The target is a pyridoxamine 5'-phosphate oxidase putative domain-containing protein from unclassified Oscillospiraceae.

Target sequence, possibly a single domain: MAFSISPEAAQAIRDKESVKIVATIGKEGIPHAAVKDSLKVLDDGTLAFYELLETSQTQKNLVYSIWFNKYVSVTVVTKDGRSYQLKGIPRRAVVAGRRFLKAYEEVQRTLGPDADLSAIWLIRPELEREGTYRVRREEEEALHPYELHVDRIAKEEYR

Starting minibinder: MSEEEEEELKEKGFQRLYRQLKELMEYYGGEPPTEEDLKKFIRLFTDPEDPDEFDELFEFLLKQQKERRKKD

Backbone model:
């Protein structure tokens, strides 16, 4: 069964004002989270971002994760407070070829001639979760309608 | 970008991959990678839209392993 990112999450990723965070775990099990402003959704639904630093903890964790099929988590928060969490497995790291050259030139154009590119990471999303508090609160209320603070103590079992 | 700059960039990327491969193999106690390990590593670090990259990287990694053996 093919998973696809919701239109809302994809739009949130394309929004330049969104904060986009990639969370990874390496062999030591210590989570690492970093902002990856270049995060984008490709036409086939794959998540892609540019890792600029070969020595970054994100890079090290992703090499481990791609080899051992470990999940990474992507969080996107829009300026107006919507939040989406995407989870998936890294599938490719592109370090040469036409796609890499285009990305390298883009990085130098936007960050200057001293900027470098280590890899384009491609992540297949497999899970999406709504993270917006207002939406999550409504879901919780629908599942447990008397668990709001007031309602929990008002029944005959307290008399 | 000149052809010389593109070739230097490719060489730089392949050297980065070789360093990553060595780090992974040290996780396994420093054992040399098997041929299947090399093929897996190359598939993960090449662009499927550029199939020639697989062969070029494979030849590069074999060359690096031969150079390492000569120094030993």
């Amino acid at each position: 069964m093919a998973f696809s990112i919701s239109p809302e999450a994809a739009q949130a990723i394309r929004d330049k004002e969104s904060v986009k965070i990639v969370a990874t775990i390496g062999k030591e099990g210590i989570p690492h989270a970093a902002v990856k402003d270049s995060l984008k959704v490709l036409d086939d639904g794959t998540l892609a971002f540019y890792e600029l630093l070969e020595t970054s903890q994100t890079q090290k964790n992703l090499v481990y994760s791609i080899w051992f099929n470990k999940y990474v988590s992507v969080t996107v928060v829009t300026k107006d407070g919507r939040s989406y969490q995407l989870k998936g497995i890294p599938r490719r790291a592109v370090v040469a070829g036409r796609r890499f050259l285009k990305a390298y030139e883009e990085v130098q154009r936007t960050l200057g001639p001293d900027a470098d590119l280590s890899a384009i990471w491609l992540i297949r999303p497999e899970l999406e979760r709504e993270g917006t508090y207002r939406v999550r609160r409504e879901e919780e209320e629908a599942l447990h309608p008397y668990e709001l603070h007031v309602d929990r103590i008002a029944k005959e079992e307290y008399r | 970008m000149s052809e010389e700059e593109e070739e230097e960039l490719k060489e730089k990327g392949f050297q980065r991959l070789y360093r990553q491969l060595k780090e992974l193999m040290e996780y396994y106690g420093g054992e040399p990678p098997t041929e299947e390990d090399l093929k897996k590593f190359i598939r993960l670090f090449t662009d499927p839209e550029d199939p020639d990259e697989f062969d070029e990287l494979f030849e590069f990694l074999l060359k690096q392993q031969k150079e390492r053996r000569k120094k030993d």

All structures and outcomes here are model predictions; none comes from an experiment.

M1V/K10Y/R16E is predicted to weaken binding greatly relative to the start. Binder R16 forms salt bridges with target E54 and D116 and a hydrogen bond to the target's L117 backbone. Glutamate gives these up and puts a negative charge beside target E54. Repulsion is a likely cause, although the other substitutions also alter contacts and the binder shifts.

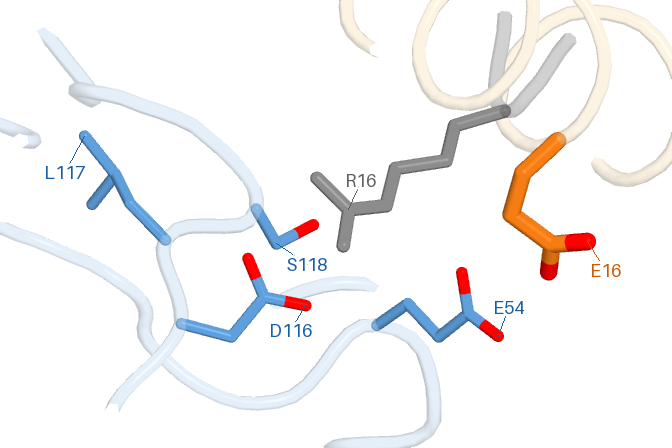
R16E near target E54, D116, L117 and S118, with the old side chain gray, the new one orange and target residues blue. Throughout, dashed lines are the polar contacts of just the one model drawn; the text goes by what most predictions agree on, which may be fewer bonds.

K12N/Y27W/K40V scores far below the start. The original residues supply a salt bridge to target D116, packing against target K27 and F68, and a hydrogen bond to the target's W67 backbone. The variant cannot be placed reliably, so what the new side chains do is unknown.

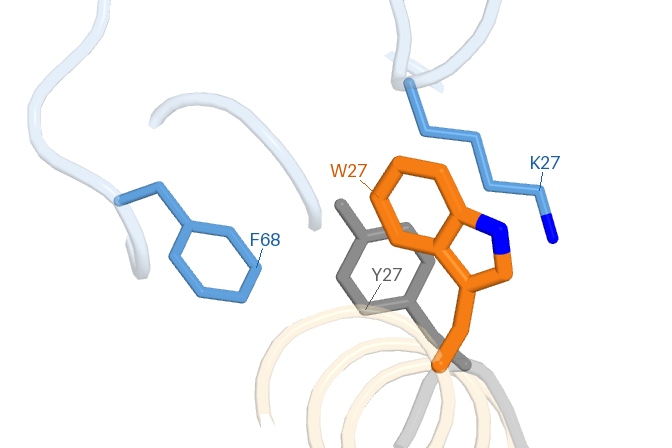
Y27W with target K27 and F68.

For K40R/L44I/E49Q/D50L, the predicted effect is strongly negative. Binder R40 and I44 retain their predecessors' contacts. The binder's loop, however, loses two acids, and with them a salt bridge to target R99 and a hydrogen bond to the target's R98 backbone. This arginine pair may prefer an acidic partner.

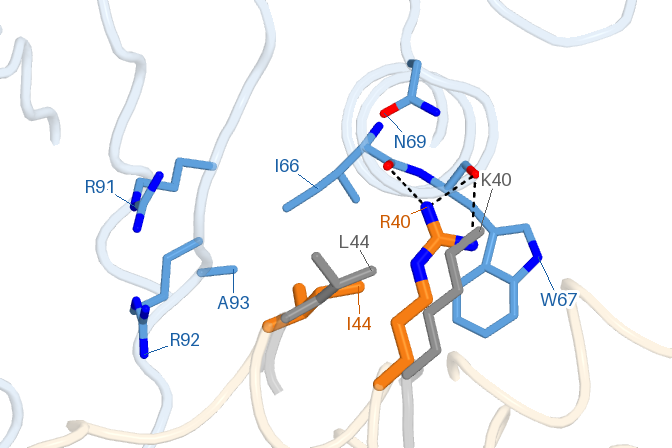
L44I and K40R with target I66, W67, R92 and A93.

R16T/R19D/K40T/E53W is heavily disfavored by the calculation. Binder T16 hydrogen-bonds to target E54, but the salt bridges of both arginines are gone. Binder T40 still lies against target W67 without bonding to its backbone. Removing positive charge opposite the target's acids plausibly contributes.

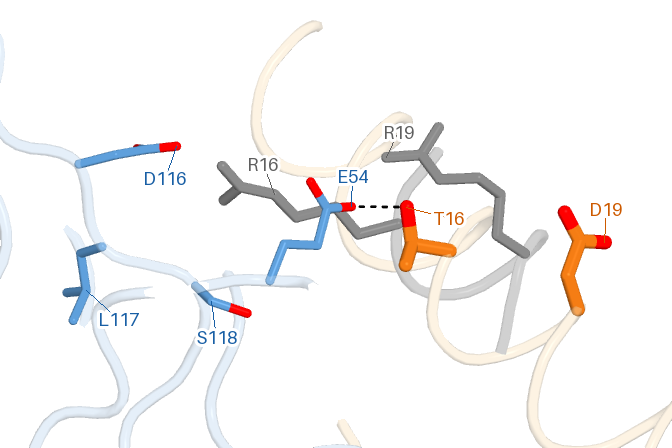
R16T and R19D with target E54 and D116.

With L17I/R19A/F41L/E53Q, predicted binding is essentially unchanged, and the start remains the running best. Binder I17 and L41 preserve hydrophobic contact with target V95 and W67, respectively. The salt bridge from binder R19 to target E54 disappears, which suggests it is dispensable unless the other substitutions compensate.

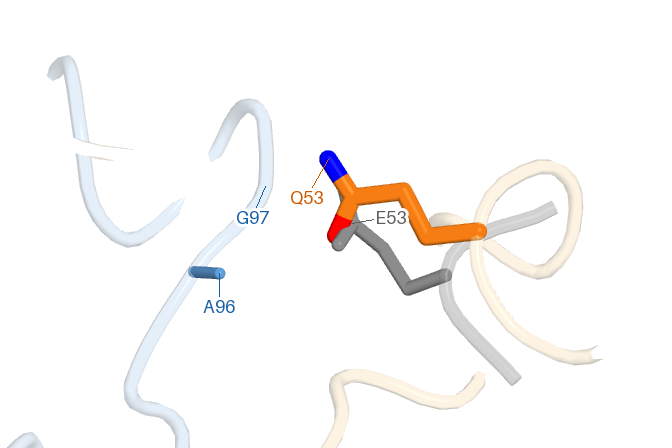
E53Q with target A96 and G97.

E6K/F45H/E49D is predicted to strengthen binding and becomes the running best. Binder K6 rests against target L101, as the glutamate does. Binder H45 keeps contact with target A93 but gives up target V63, I66 and W121, while binder D49 trades the salt bridge to target R99 for a backbone hydrogen bond to target R98. These contacts do not readily explain the gain.

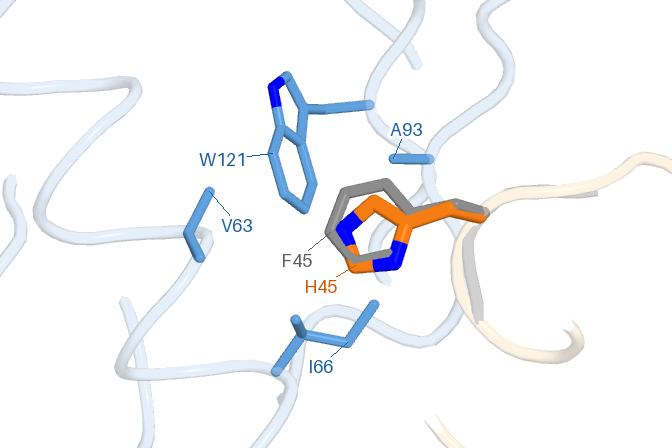
F45H with target V63, I66, A93 and W121.

L9M/G13N/Y28Q/D49Q scores above the running best and replaces it, so all four substitutions carry forward. Where glycine only grazes target V95, binder N13 packs against it and hydrogen-bonds to its backbone. Binder M9 and Q49 preserve existing contacts, and binder Q28 keeps a hydrogen bond to target W67 while adding target F68. The asparagine is an appealing explanation, but its effect is not isolated.

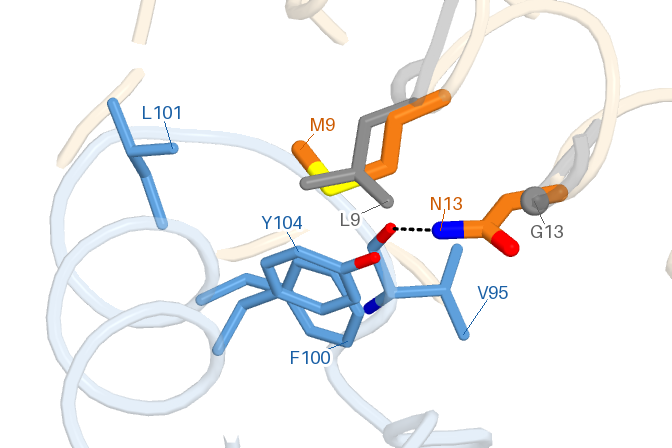
L9M and G13N with target V95, F100, L101 and Y104.

Predicted binding is sharply reduced by K10H/D47E/Q49D. Binder H10 gains contact with target A96, and binder E47 keeps the salt bridge to target R99, but binder positions 49 and 50 lose their hydrogen bonds with target R98. Since D49 appears in an earlier improved binder, a disturbed loop seems likelier than a problem with that aspartate alone.

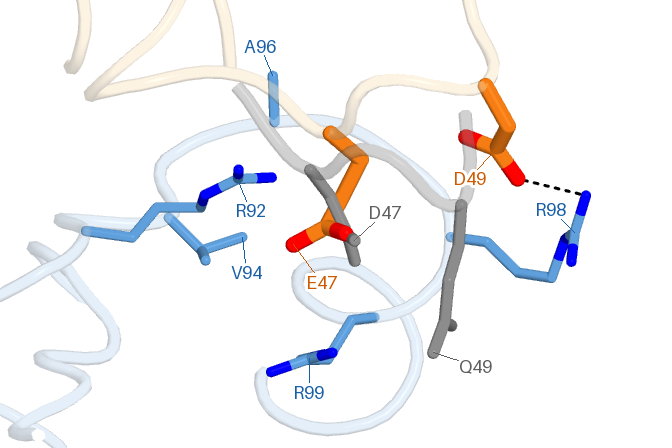
D47E and Q49D with target V94, R98 and R99.

L44S/D47E/P51E has a large negative predicted effect. Binder L44 packs against target I66 and shares a backbone hydrogen bond with target A93; the small, polar serine holds neither. Binder E47 still pairs with target R99, and position 51 makes no lasting contact either way, so losing the leucine may matter most.

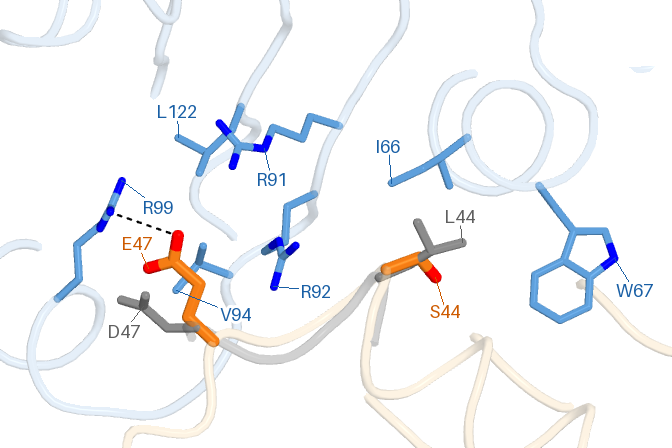
D47E and L44S with target I66, R92, V94 and R99.

The calculation strongly disfavors K12H/F14I/L24R/D50N. Salt bridges from binder positions 12 and 50 to target D116 and R98 give way to hydrogen bonding. Binder R24 brings a charge to a hydrophobic patch, keeping target W67 but losing target V63. Any of these could contribute.

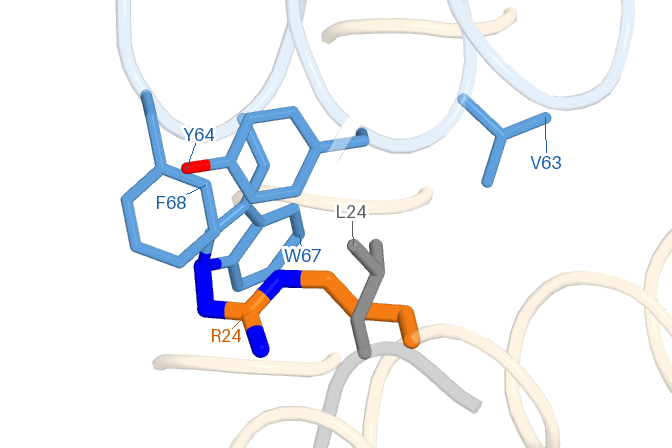
L24R with target V63, Y64, W67 and F68.

Q20V/K40V/F41A scores far below the running best. All three side chains shrink, losing the contact of binder Q20 with target V63 and those of binder K40 and F41 with target W67. The binder shifts, perhaps because less holds it against this target helix.

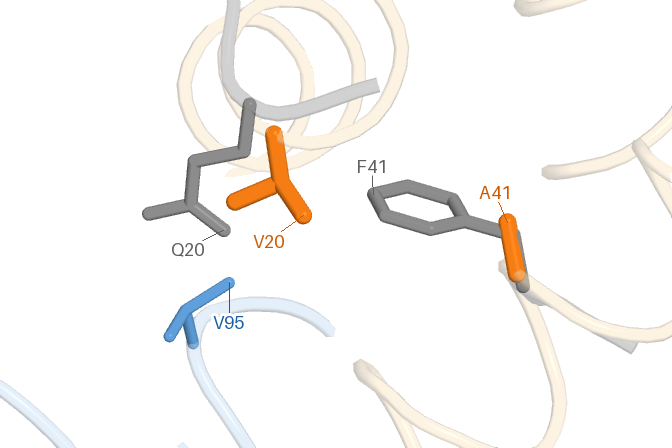
Q20V and F41A near target V95, with the old binder laid onto the new pose.

Y27E/Q28Y/K40E/P48V is predicted to weaken binding substantially. The original residues contact target K27, Y64, W67, F68 and R92. Two new acids may suit this largely aromatic surface poorly, but the variant yields no trustworthy binding geometry against which to check that idea.

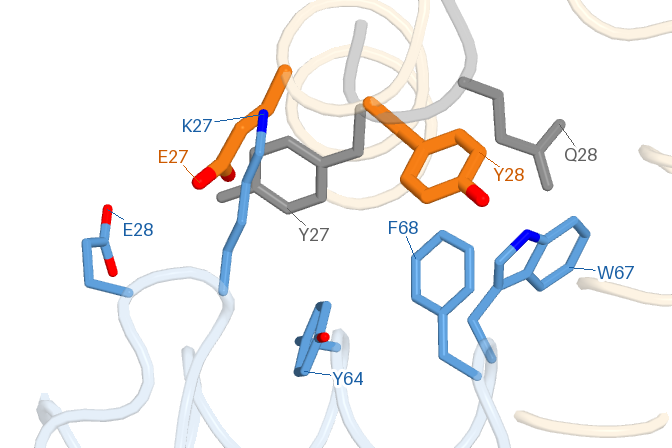
Y27E and Q28Y with target K27, Y64, W67 and F68.

With F41Q/D50Y/E53K, predicted binding is greatly reduced. The substitutions remove a ring that meets target W67 and an acid that pairs with target R98. Both losses could matter, though the modelled complex is too uncertain to show new contacts.

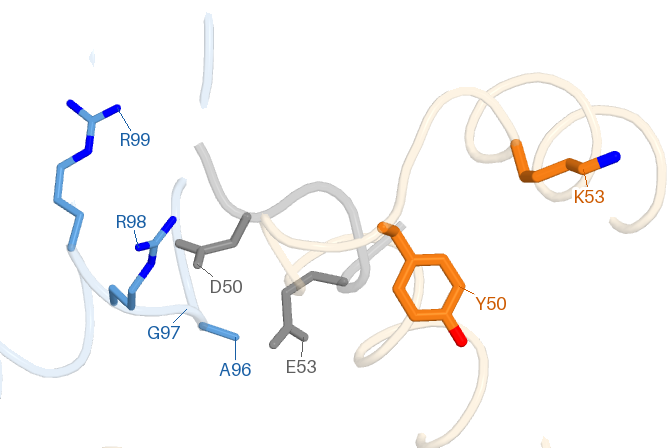
D50Y and E53K near target A96, G97, R98 and R99, with the variant laid onto the earlier design's pose.

The predicted effect of Y27L/Q28S/F41W/D47L is strongly negative. Binder L47 still touches target V94 and R99 but cannot form a salt bridge, and neighboring hydrogen bonds to target R98 disappear. Binder L27 and S28 surrender most contact with the target's aromatic residues, which the added reach of binder W41 to target V63 apparently cannot offset.

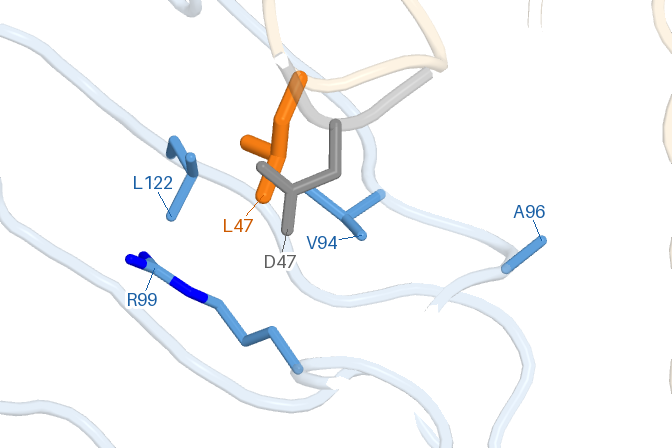
D47L with target V94, A96, R99 and L122.

R43E/T46S/D47N is heavily disfavored by the calculation. Binder positions 43 and 46 keep their hydrogen bonds to target R92, as these use the binder's backbone. Binder N47 resembles aspartate in size but loses the salt bridge to target R99, suggesting that charge matters here.

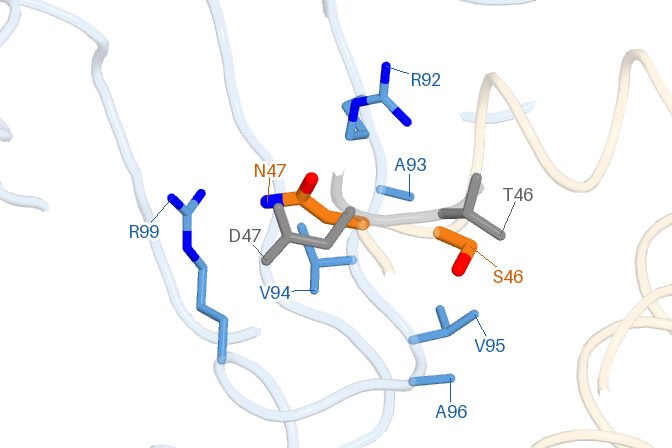
D47N and T46S with target R92, V94 and R99.

K6L/H45S/Q49Y is predicted to weaken binding sharply. Binder L6 stays against target L101, and binder S45 gains a backbone hydrogen bond with target V95. However, binder Y49 lets go of target R98, and binder L24 and Y27 lose packing on the target's aromatic patch. These losses may outweigh the new bond.

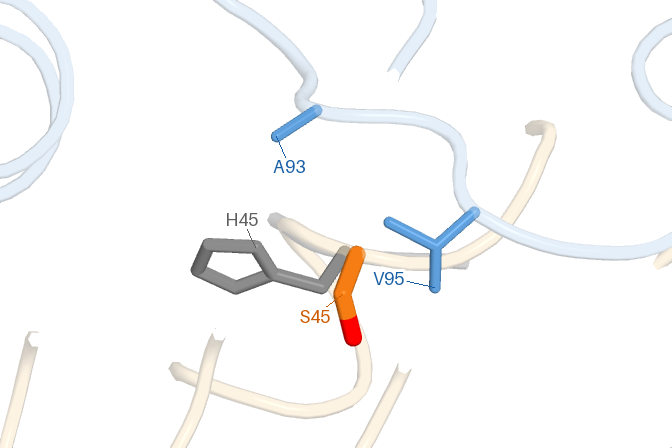
H45S with target A93 and V95.

L17F/L24I/E53K scores far below the running best. Binder position 17 loses contact with target V95, position 24 keeps target V63 but loses target W67, and the binder moves. Both positions remain hydrophobic, so shape may be the issue, although the charge reversal at binder position 53 could also contribute.

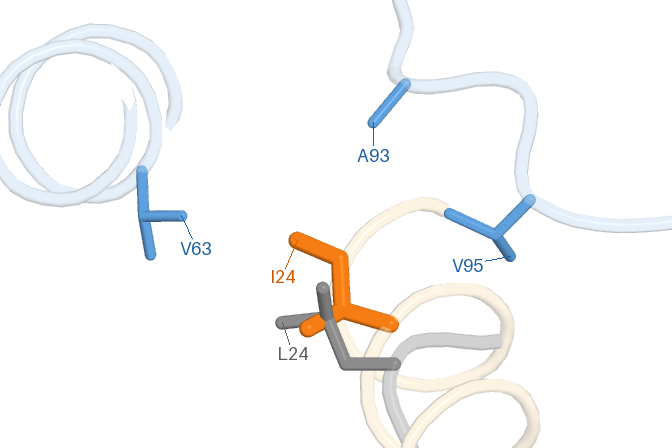
L24I with target V63, A93 and V95, with the old binder laid onto the new pose.

The overall best design carries E6K/L9M/G13N/Y28Q/F45H/E49Q. It scores far above the start, and its interface is predicted with confidence.

Final sequence: MSEEEKEEMKEKNFQRLYRQLKELMEYQGGEPPTEEDLKKFIRLHTDPQDPDEFDELFEFLLKQQKERRKKD

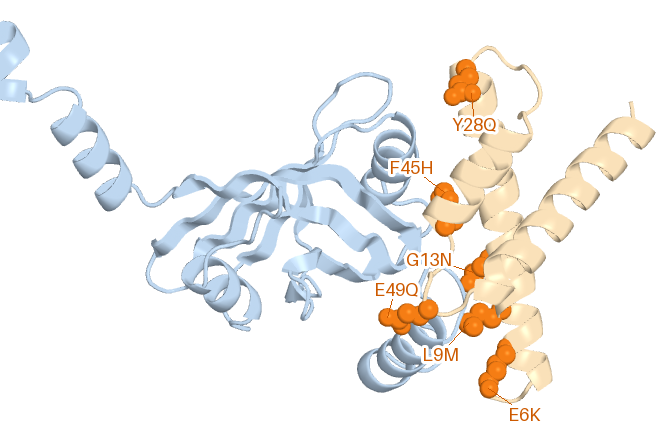
The final complex, with the target pale blue, the binder pale orange and side chains that differ from the start as orange spheres.

The predictions favor a binder that matches two oppositely charged patches and covers the hydrophobic surface around target W67. Because every variant combines substitutions, preferences at single positions remain inferences. Opposite target E54 and D116, they favor basic binder residues R16 and K12, while binder R19 appears less important. Opposite target R98 and R99, they favor short acids, binder D47 and D50. Every variant that changes either scores far lower, even with glutamate at position 47.

Around target V63, I66, W67 and F68, the favored binder offers leucines at 24 and 44, tyrosine at 27, a hydrogen-bonding glutamine at 28, lysine at 40 to reach the target backbone, and phenylalanine or possibly leucine at 41. At target V95, the predictions favor binder N13 for backbone hydrogen bonding and an aliphatic residue at 17. Binder M9 covers target F100 and Y104, and the binder's backbone at 43, 44 and 46 holds target R92 and A93.

The calculation argues against acids facing target E54, neutral replacements for the binder's loop aspartates, and small or acidic side chains at binder positions 40, 41 and 44. An added contact is no assurance of better predicted binding when those with target W67 or R98 are lost alongside it.